# Reading the interface between a minibinder and a DUF3853 family protein

The binder covers a mixed surface of helices, strands and loops, where hydrophobic side chains lie among charged and polar ones. That surface belongs to a DUF3853 family protein from Flavobacteriales, and the sequence here may be just one domain of it.

Target sequence: MNEIDLNTPIWQLTVGQFMELQNRSTSEKKYEYGIKGLAKILGCSRTKAAEIKASGIIDEAIVQNGNIIVIDKEKALQLFGKK

Starting minibinder, 94 residues: SMYRRVLRAVARLRRKYGHLMSERDLRVFLRKLRRVAREGDRLSDEEIEEFLDAAEAAFDPVEDEAKERGDVEAFEAVEVIYHYALKHYIKALQ

Computed backbone of the complex, before any changes:
């Protein structure tokens, strides 16, 4: 986990490598993870977040890798239309 | 089956993160898990929501620590548990 080749294109990173890099960054965090992360972005309960995800309206903001979702925060808010 | 997959996820989480888990919260979760697995279609929306609440109480501390450590396998194990609970909730709405 701690020895990532810095020349690796981002699409080749595992979810764990991506989480570690983002956790160590001092820049703003662009992504959240899991249904708890989605609920945090949308400002709602996990049940409401699951309903919104199931509707498909934010699909373009989400990359699903197995049972983990990775959510682009700005894109999710744009697609959801929340102030 | 999904029930057995959830039990394996719980066992994995207990081995590595049992020190972050409340024994009481885990016991409540497991009791509700068995009932949901046995009677899922007959449970009320409130009972399914209580199951999700129990899962959150038992596993949120573990998911938070797994995220902090970049422990993808543990994070995914918790998400498997949450997906199982949320899947029953979504079906009950439709």
């Amino acid at each position: 986990m701690n020895e990532i080749d810095l020349n690796t294109p981002i699409w080749q990173l595992t979810v764990g490598q991506f989480m570690e890099l983002q956790n160590r960054s001092t820049s703003e965090k662009k992504y959240e993870y899991g249904i708890k992360g989605l609920a945090k972005i949308l400002g709602c309960s996990r049940t409401k977040a699951a309903e919104i995800k199931a509707s498909g309206i934010i699909d373009e903001a989400i990359v699903q890798n197995g049972n983990i979702i990775v959510i682009d925060k700005e894109k999710a808010l744009q697609l959801f239309g929340k102030k | 089956s999904m029930y057995r997959r959830v039990l394996r996820a719980v066992a994995r989480l207990r081995r590595k993160y049992g020190h972050l888990m409340s024994e009481r919260d885990l016991r409540v979760f497991l009791r509700k898990l068995r009932r949901v697995a046995r009677e899922g279609d007959r449970l009320s929306d409130e009972e399914i929501e209580e199951f999700l609440d129990a899962a959150e109480a038992a596993f949120d501390p573990v998911e938070d620590e797994a995220k902090e450590r970049g422990d993808v396998e543990a994070f995914e194990a918790v998400e498997v548990i949450y997906h199982y609970a949320l899947k029953h909730y979504i079906k009950a709405l439709q």

All structures and effects on binding described here are computed predictions, not measurements.

In the starting model, binder helix 3 supplies salt bridges to target E32, K36 and R46. Binder helix 4 does most of the packing, from target V15 and M19, past N67 and I68, to T47, A50 and E51. Every mutation is in the binder, and each variant is compared with the reference, the best design so far.

1. What does E63A/D64L do on helix 3? Prediction: the modelled interface deteriorates. In the reference, binder D64 forms a salt bridge with target K36, which binder E63 only grazes. Removing both acids plausibly leaves that lysine without a partner, but the variant cannot be placed reliably on the target, so its contacts are unknown. The starting design remains the reference.

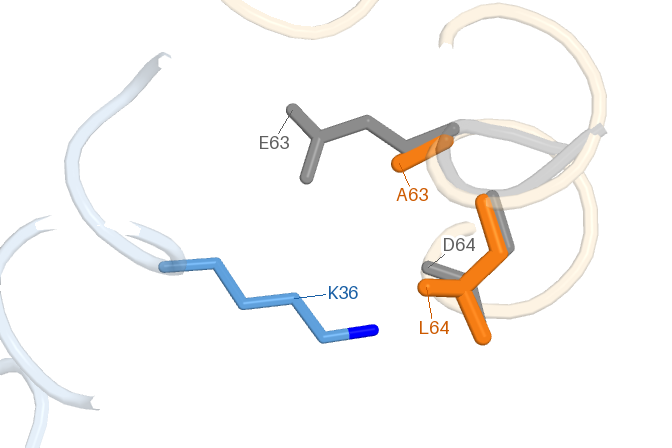
E63A/D64L laid onto the reference pose near target K36, with old side chains in gray, new ones in orange and target residues in blue. Throughout, dashed lines are the polar contacts of just the one model drawn; only those that persist from model to model count as bonds in the text.

2. How does L52V, also on helix 3, fare? Prediction: the effect is positive. The leucine hardly reaches target T47, whereas valine rests against it, although binder K67 loses its packing with target Y33. A compact, branched side chain may fit better beside the threonine. L52V is carried forward.

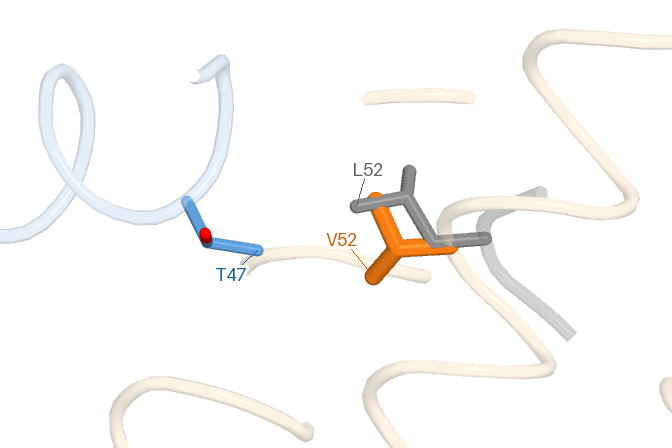
L52V beside target T47.

3. What follows from E76Q/Y89N on helix 4? Prediction: the interface deteriorates sharply. Binder E76 packs against target N67 and I68 and hydrogen bonds to the side chain and backbone of N67. Binder Y89 lies against target T47 and E51, with a hydrogen bond to E51. The variant has no dependable pose, and the loss of the charge cannot be separated from the loss of the ring. Neither mutation is kept.

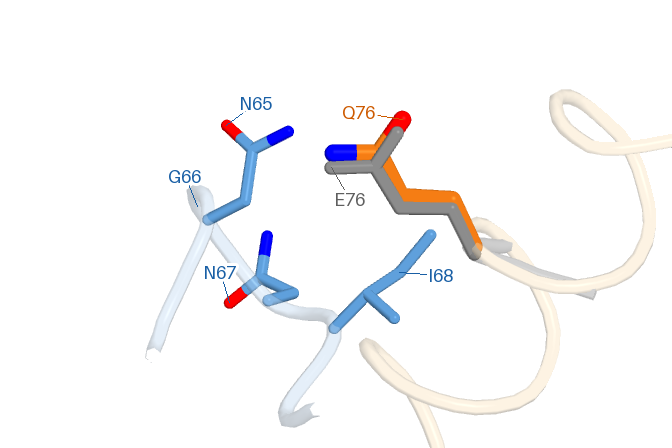
E76Q with target N65, G66, N67 and I68.

4. What about D60A/E76F, spanning helices 3 and 4? Prediction: the effect is strongly negative. Alanine cannot form the salt bridge that binder D60 makes with target R46, and a phenylalanine side chain cannot reproduce the hydrogen bonds from binder E76 to target N67. Either loss could matter, and the variant's placement is uncertain. The reference stands.

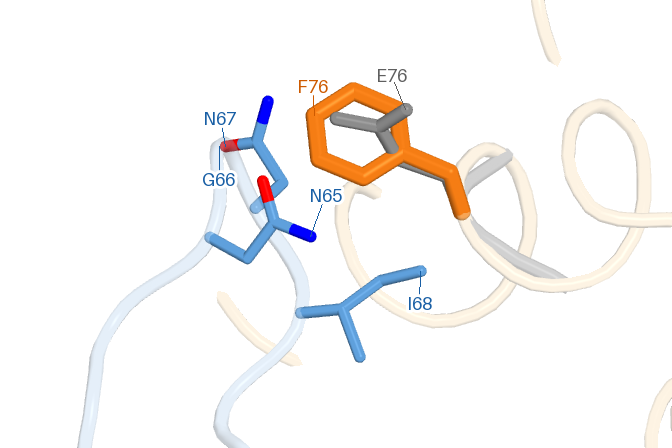
E76F laid onto the reference pose beside target N67 and I68.

5. How does helix 4 respond to I90Y? Prediction: the modelled interface gets worse. Binder I90 sits against target A50, E51 and A54, while tyrosine keeps only the alanine contacts. A large ring with a polar tip may be a poor match for this patch of methyl groups. Isoleucine stays.

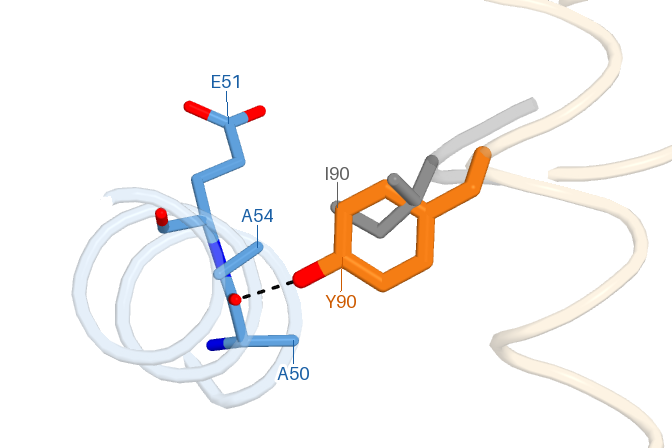
I90Y facing target A50, E51 and A54.

6. What does E76F do by itself? Prediction: the interface deteriorates greatly. No trustworthy pose emerges even with binder D60 intact, so E76F alone is enough for a large loss. The likely reason is that target N67 favors a hydrogen bond acceptor here over hydrophobic bulk. The mutation is dropped.

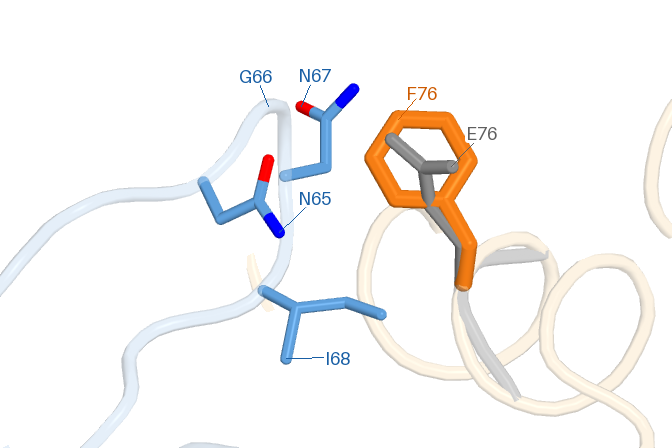
E76F alone, overlaid on the reference pose near target N65, G66, N67 and I68.

7. And D64A alone, on helix 3? Prediction: a large negative effect. The mutation removes the carboxylate that pairs with target K36, and the binder no longer settles into a reliable position. Together with variant 1, this suggests that the acid helps hold the current reference in place. Binder D64 is retained.

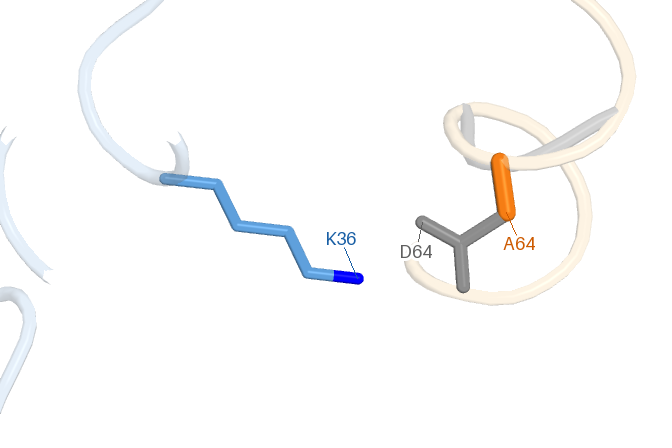
D64A laid onto the reference pose next to target K36.

8. What happens with E79Q/H83N in helix 4? Prediction: the modelled interface improves. Binder E79 touches target G34 and hydrogen bonds to the backbone of target I35, while Q79 packs against target N67 and I68 instead. Binder H83 has no stable partner, but N83 hydrogen bonds to the backbone and side chain of target N67. Elsewhere, binder I48 and E49 pick up contacts along target S45 to T47, while the packing of binder V52 and the salt bridges of binder D60 and D64 disappear. Neutral amides may suit the surface around target N67, though this variant cannot apportion the credit. Both mutations enter the reference.

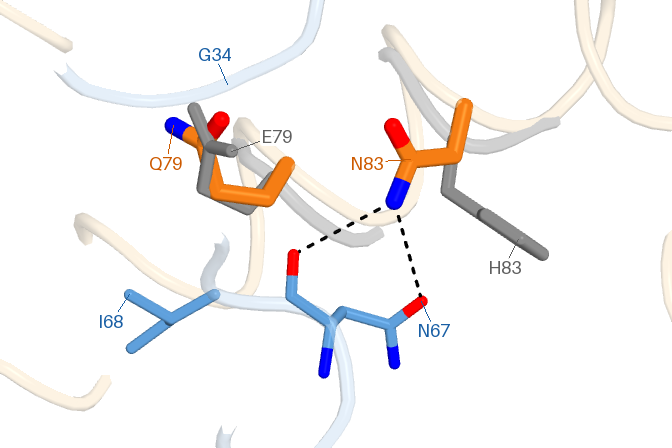
E79Q/H83N near target G34, N67 and I68, with the old binder laid onto the new pose.

9. What is the effect of G70H, in a binder loop? Prediction: essentially no change. Glycine only brushes target M19 and N23, whereas histidine hydrogen bonds to N23. The contacts of binder V52, D60 and D64 return as those of binder I48 and E49 go, so the two arrangements may be about equally good. The reference keeps its glycine.

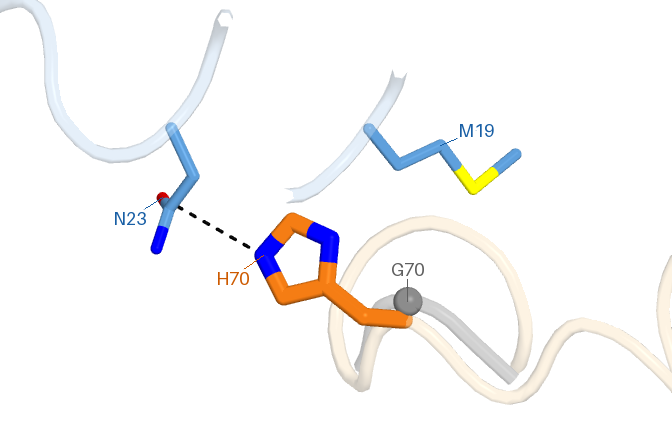
G70H near target M19 and N23, with the old binder laid onto the new pose.

10. Where does V80N/Y89L on helix 4 lead? Prediction: the effect is heavily negative. Binder position 80 trades packing against target N67 for a hydrogen bond. Leucine at 89 scarcely meets target T47, where tyrosine covers both T47 and E51. Binder L93 gains contact with target A50, but binder I48 and E49 lose contacts. Reduced packing at either mutated position could be responsible, and the pair is set aside.

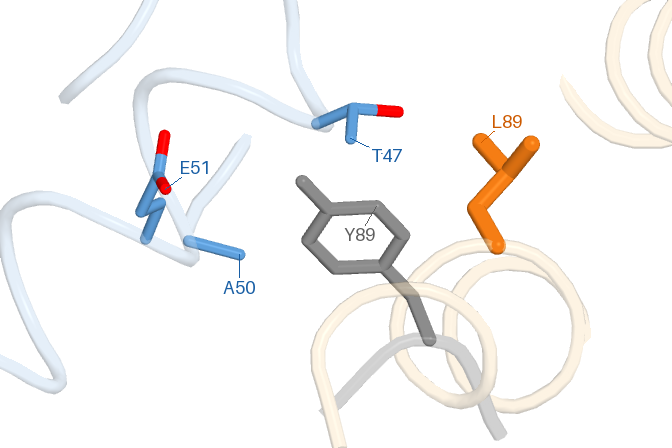
Y89L with target T47, A50 and E51.

11. How does F75E/V80F, on the same helix, compare? Prediction: the modelled interface is far worse. Binder F75 nestles among target M19, Y33 and I68, a hydrophobic cluster where a charge would probably be costly. Phenylalanine at 80 might also crowd target N67, which the valine touches. Without a credible pose for the variant, both explanations are tentative. The reference is unchanged.

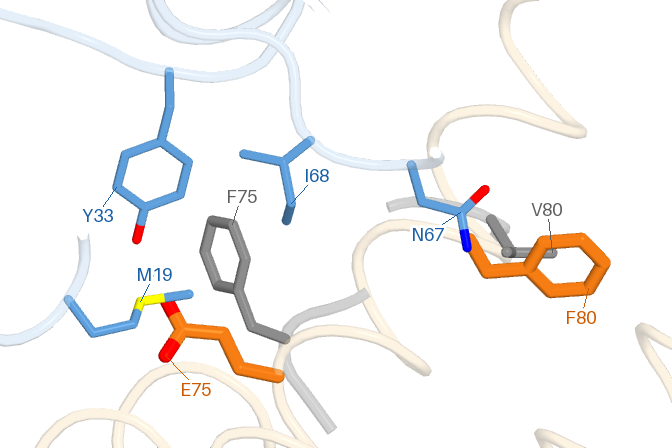
F75E/V80F among target M19, Y33, N67 and I68.

12. What comes of V72H/V80N, again on helix 4? Prediction: the interface deteriorates severely. Binder V72 and V80 pack against target V15 and N67 respectively, but their replacements make only glancing contact. Binder Q79 also loses target N67, while binder Y82 gains target K36. Small nonpolar side chains seem to fit these sites better. V80N is shared with variant 10, which makes it a suspect without isolating it. Both valines stay.

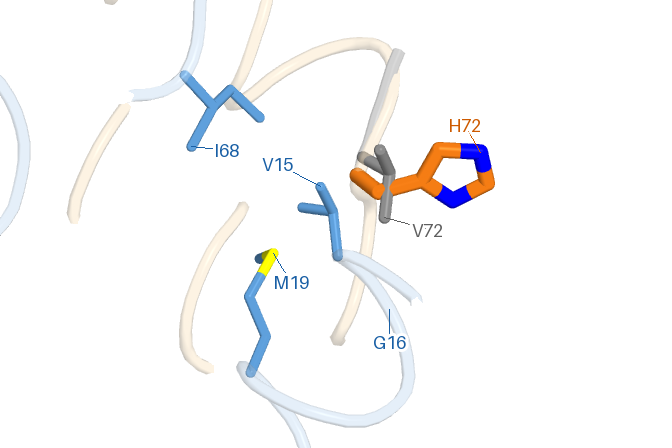
V72H near target V15, G16, M19 and I68.

13. What does I90L change? Prediction: the effect is positive. In this background, both isoleucine and leucine rest on target A50, and farther along helix 4, binder E76 gains a hydrogen bond to target N67. Leucine's different branching may seat the helix better, though the local contacts do not explain the gain. I90L joins the reference.

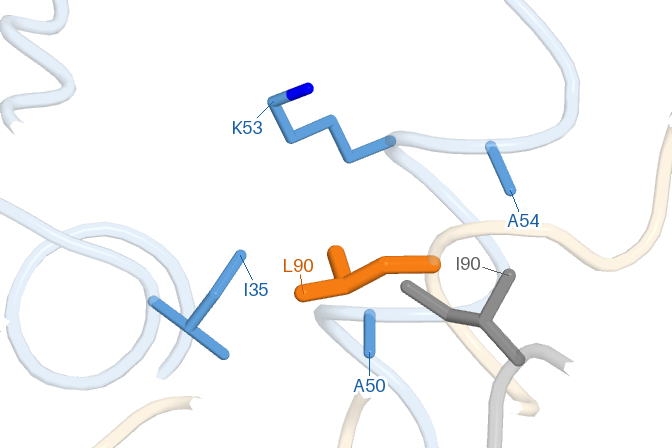
I90L with target I35, A50, K53 and A54.

14. How does Y89Q fare on its own? Prediction: a strongly negative effect. Glutamine still touches target T47 and adds a hydrogen bond to it, but lacks tyrosine's contact with target E51. Binder L93 gains packing with target T47 as binder L86 loses it, and binder E76 stops packing against target N67. The broad ring appears to matter more than the new hydrogen bond, consistent with variants 3 and 10. Tyrosine is retained.

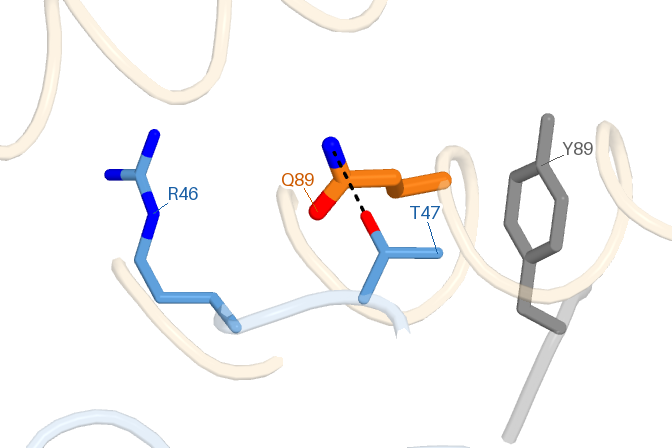
Y89Q near target R46 and T47, with the old binder laid onto the new pose.

15. What if N83H restores the starting residue? Prediction: the modelled interface holds about level. In this reference, binder N83 only skims target N67, and histidine finds no lasting contact. Binder K67 and V72 lose their packing with target Y33 and V15 at little apparent cost. This hints that E79Q matters more in variant 8, although the background now differs. N83 stays in the reference.

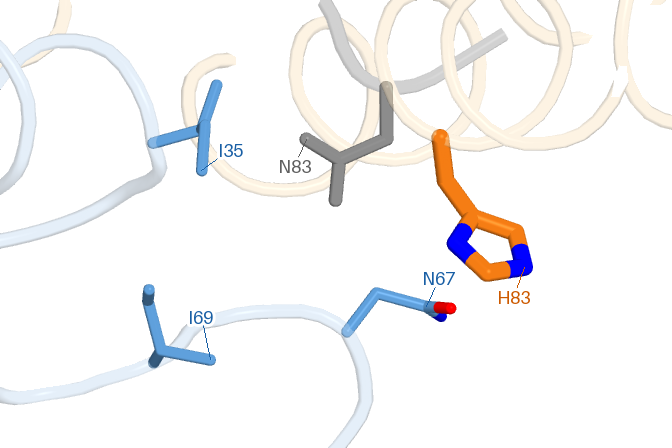
N83H with target I35, N67 and I69.

16. What does Y82F do on helix 4? Prediction: the modelled interface improves. Binder Y82 has no consistent target contact, whereas phenylalanine lies against target R46. Removing the hydroxyl may let the ring settle along the arginine side chain. Binder K67 loses its packing with target Y33, and binder E76 its hydrogen bond to the backbone of target N67. Y82F is carried forward.

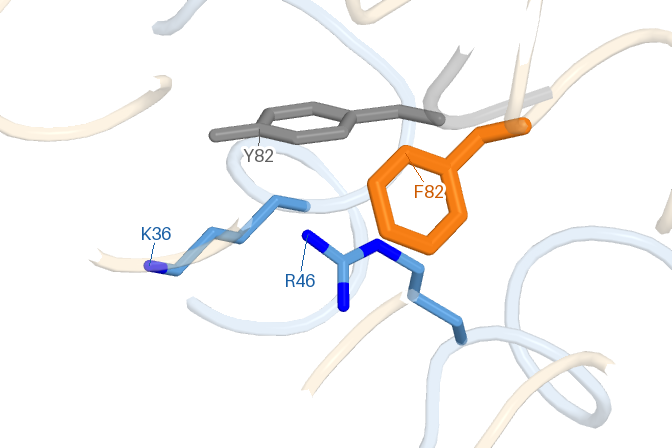
Y82F beside target K36 and R46.

The best design overall is variant 16, which carries L52V/E79Q/Y82F/H83N/I90L. Its interface is confidently predicted and ranks far above that of the starting design.

Final sequence: SMYRRVLRAVARLRRKYGHLMSERDLRVFLRKLRRVAREGDRLSDEEIEEFVDAAEAAFDPVEDEAKERGDVEAFEAVQVIFNYALKHYLKALQ

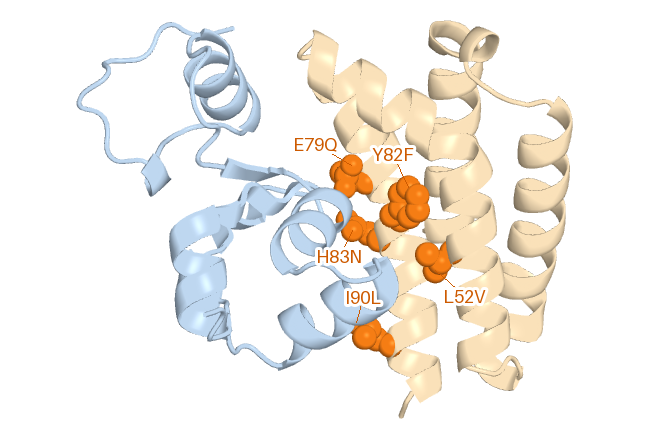
The whole final complex, with the target in pale blue, the binder in pale orange and side chains that differ from the start as orange spheres.

Against this target, the predictions favor a closely fitted helix 4. In the final model, binder V72 covers target V15 and G16, and the ring of binder F75 fills the cluster of target M19, Y33 and I68. Around target N67, the favored binder residues are a hydrogen-bonding glutamate at 76, a neutral glutamine at 79 and a small valine at 80, while 83 accepts asparagine or histidine. The evidence for 72, 75, 79 and 80 comes from paired mutations and is less certain.

Along the target helix from R46 to A54, the predictions favor binder phenylalanine at 82, tyrosine at 89, leucine at 90 and valine at 52, with binder L86 and L93 completing the packing. Helix 3 supplies complementary charge: binder E56, D60, E63 and D64 face target K36 and R46, and binder K67 pairs with target E32. The clearest things to avoid are removing the acid at 64, putting a hydrophobic ring at 76, giving up the ring at 89 and placing a bulky tyrosine at 90.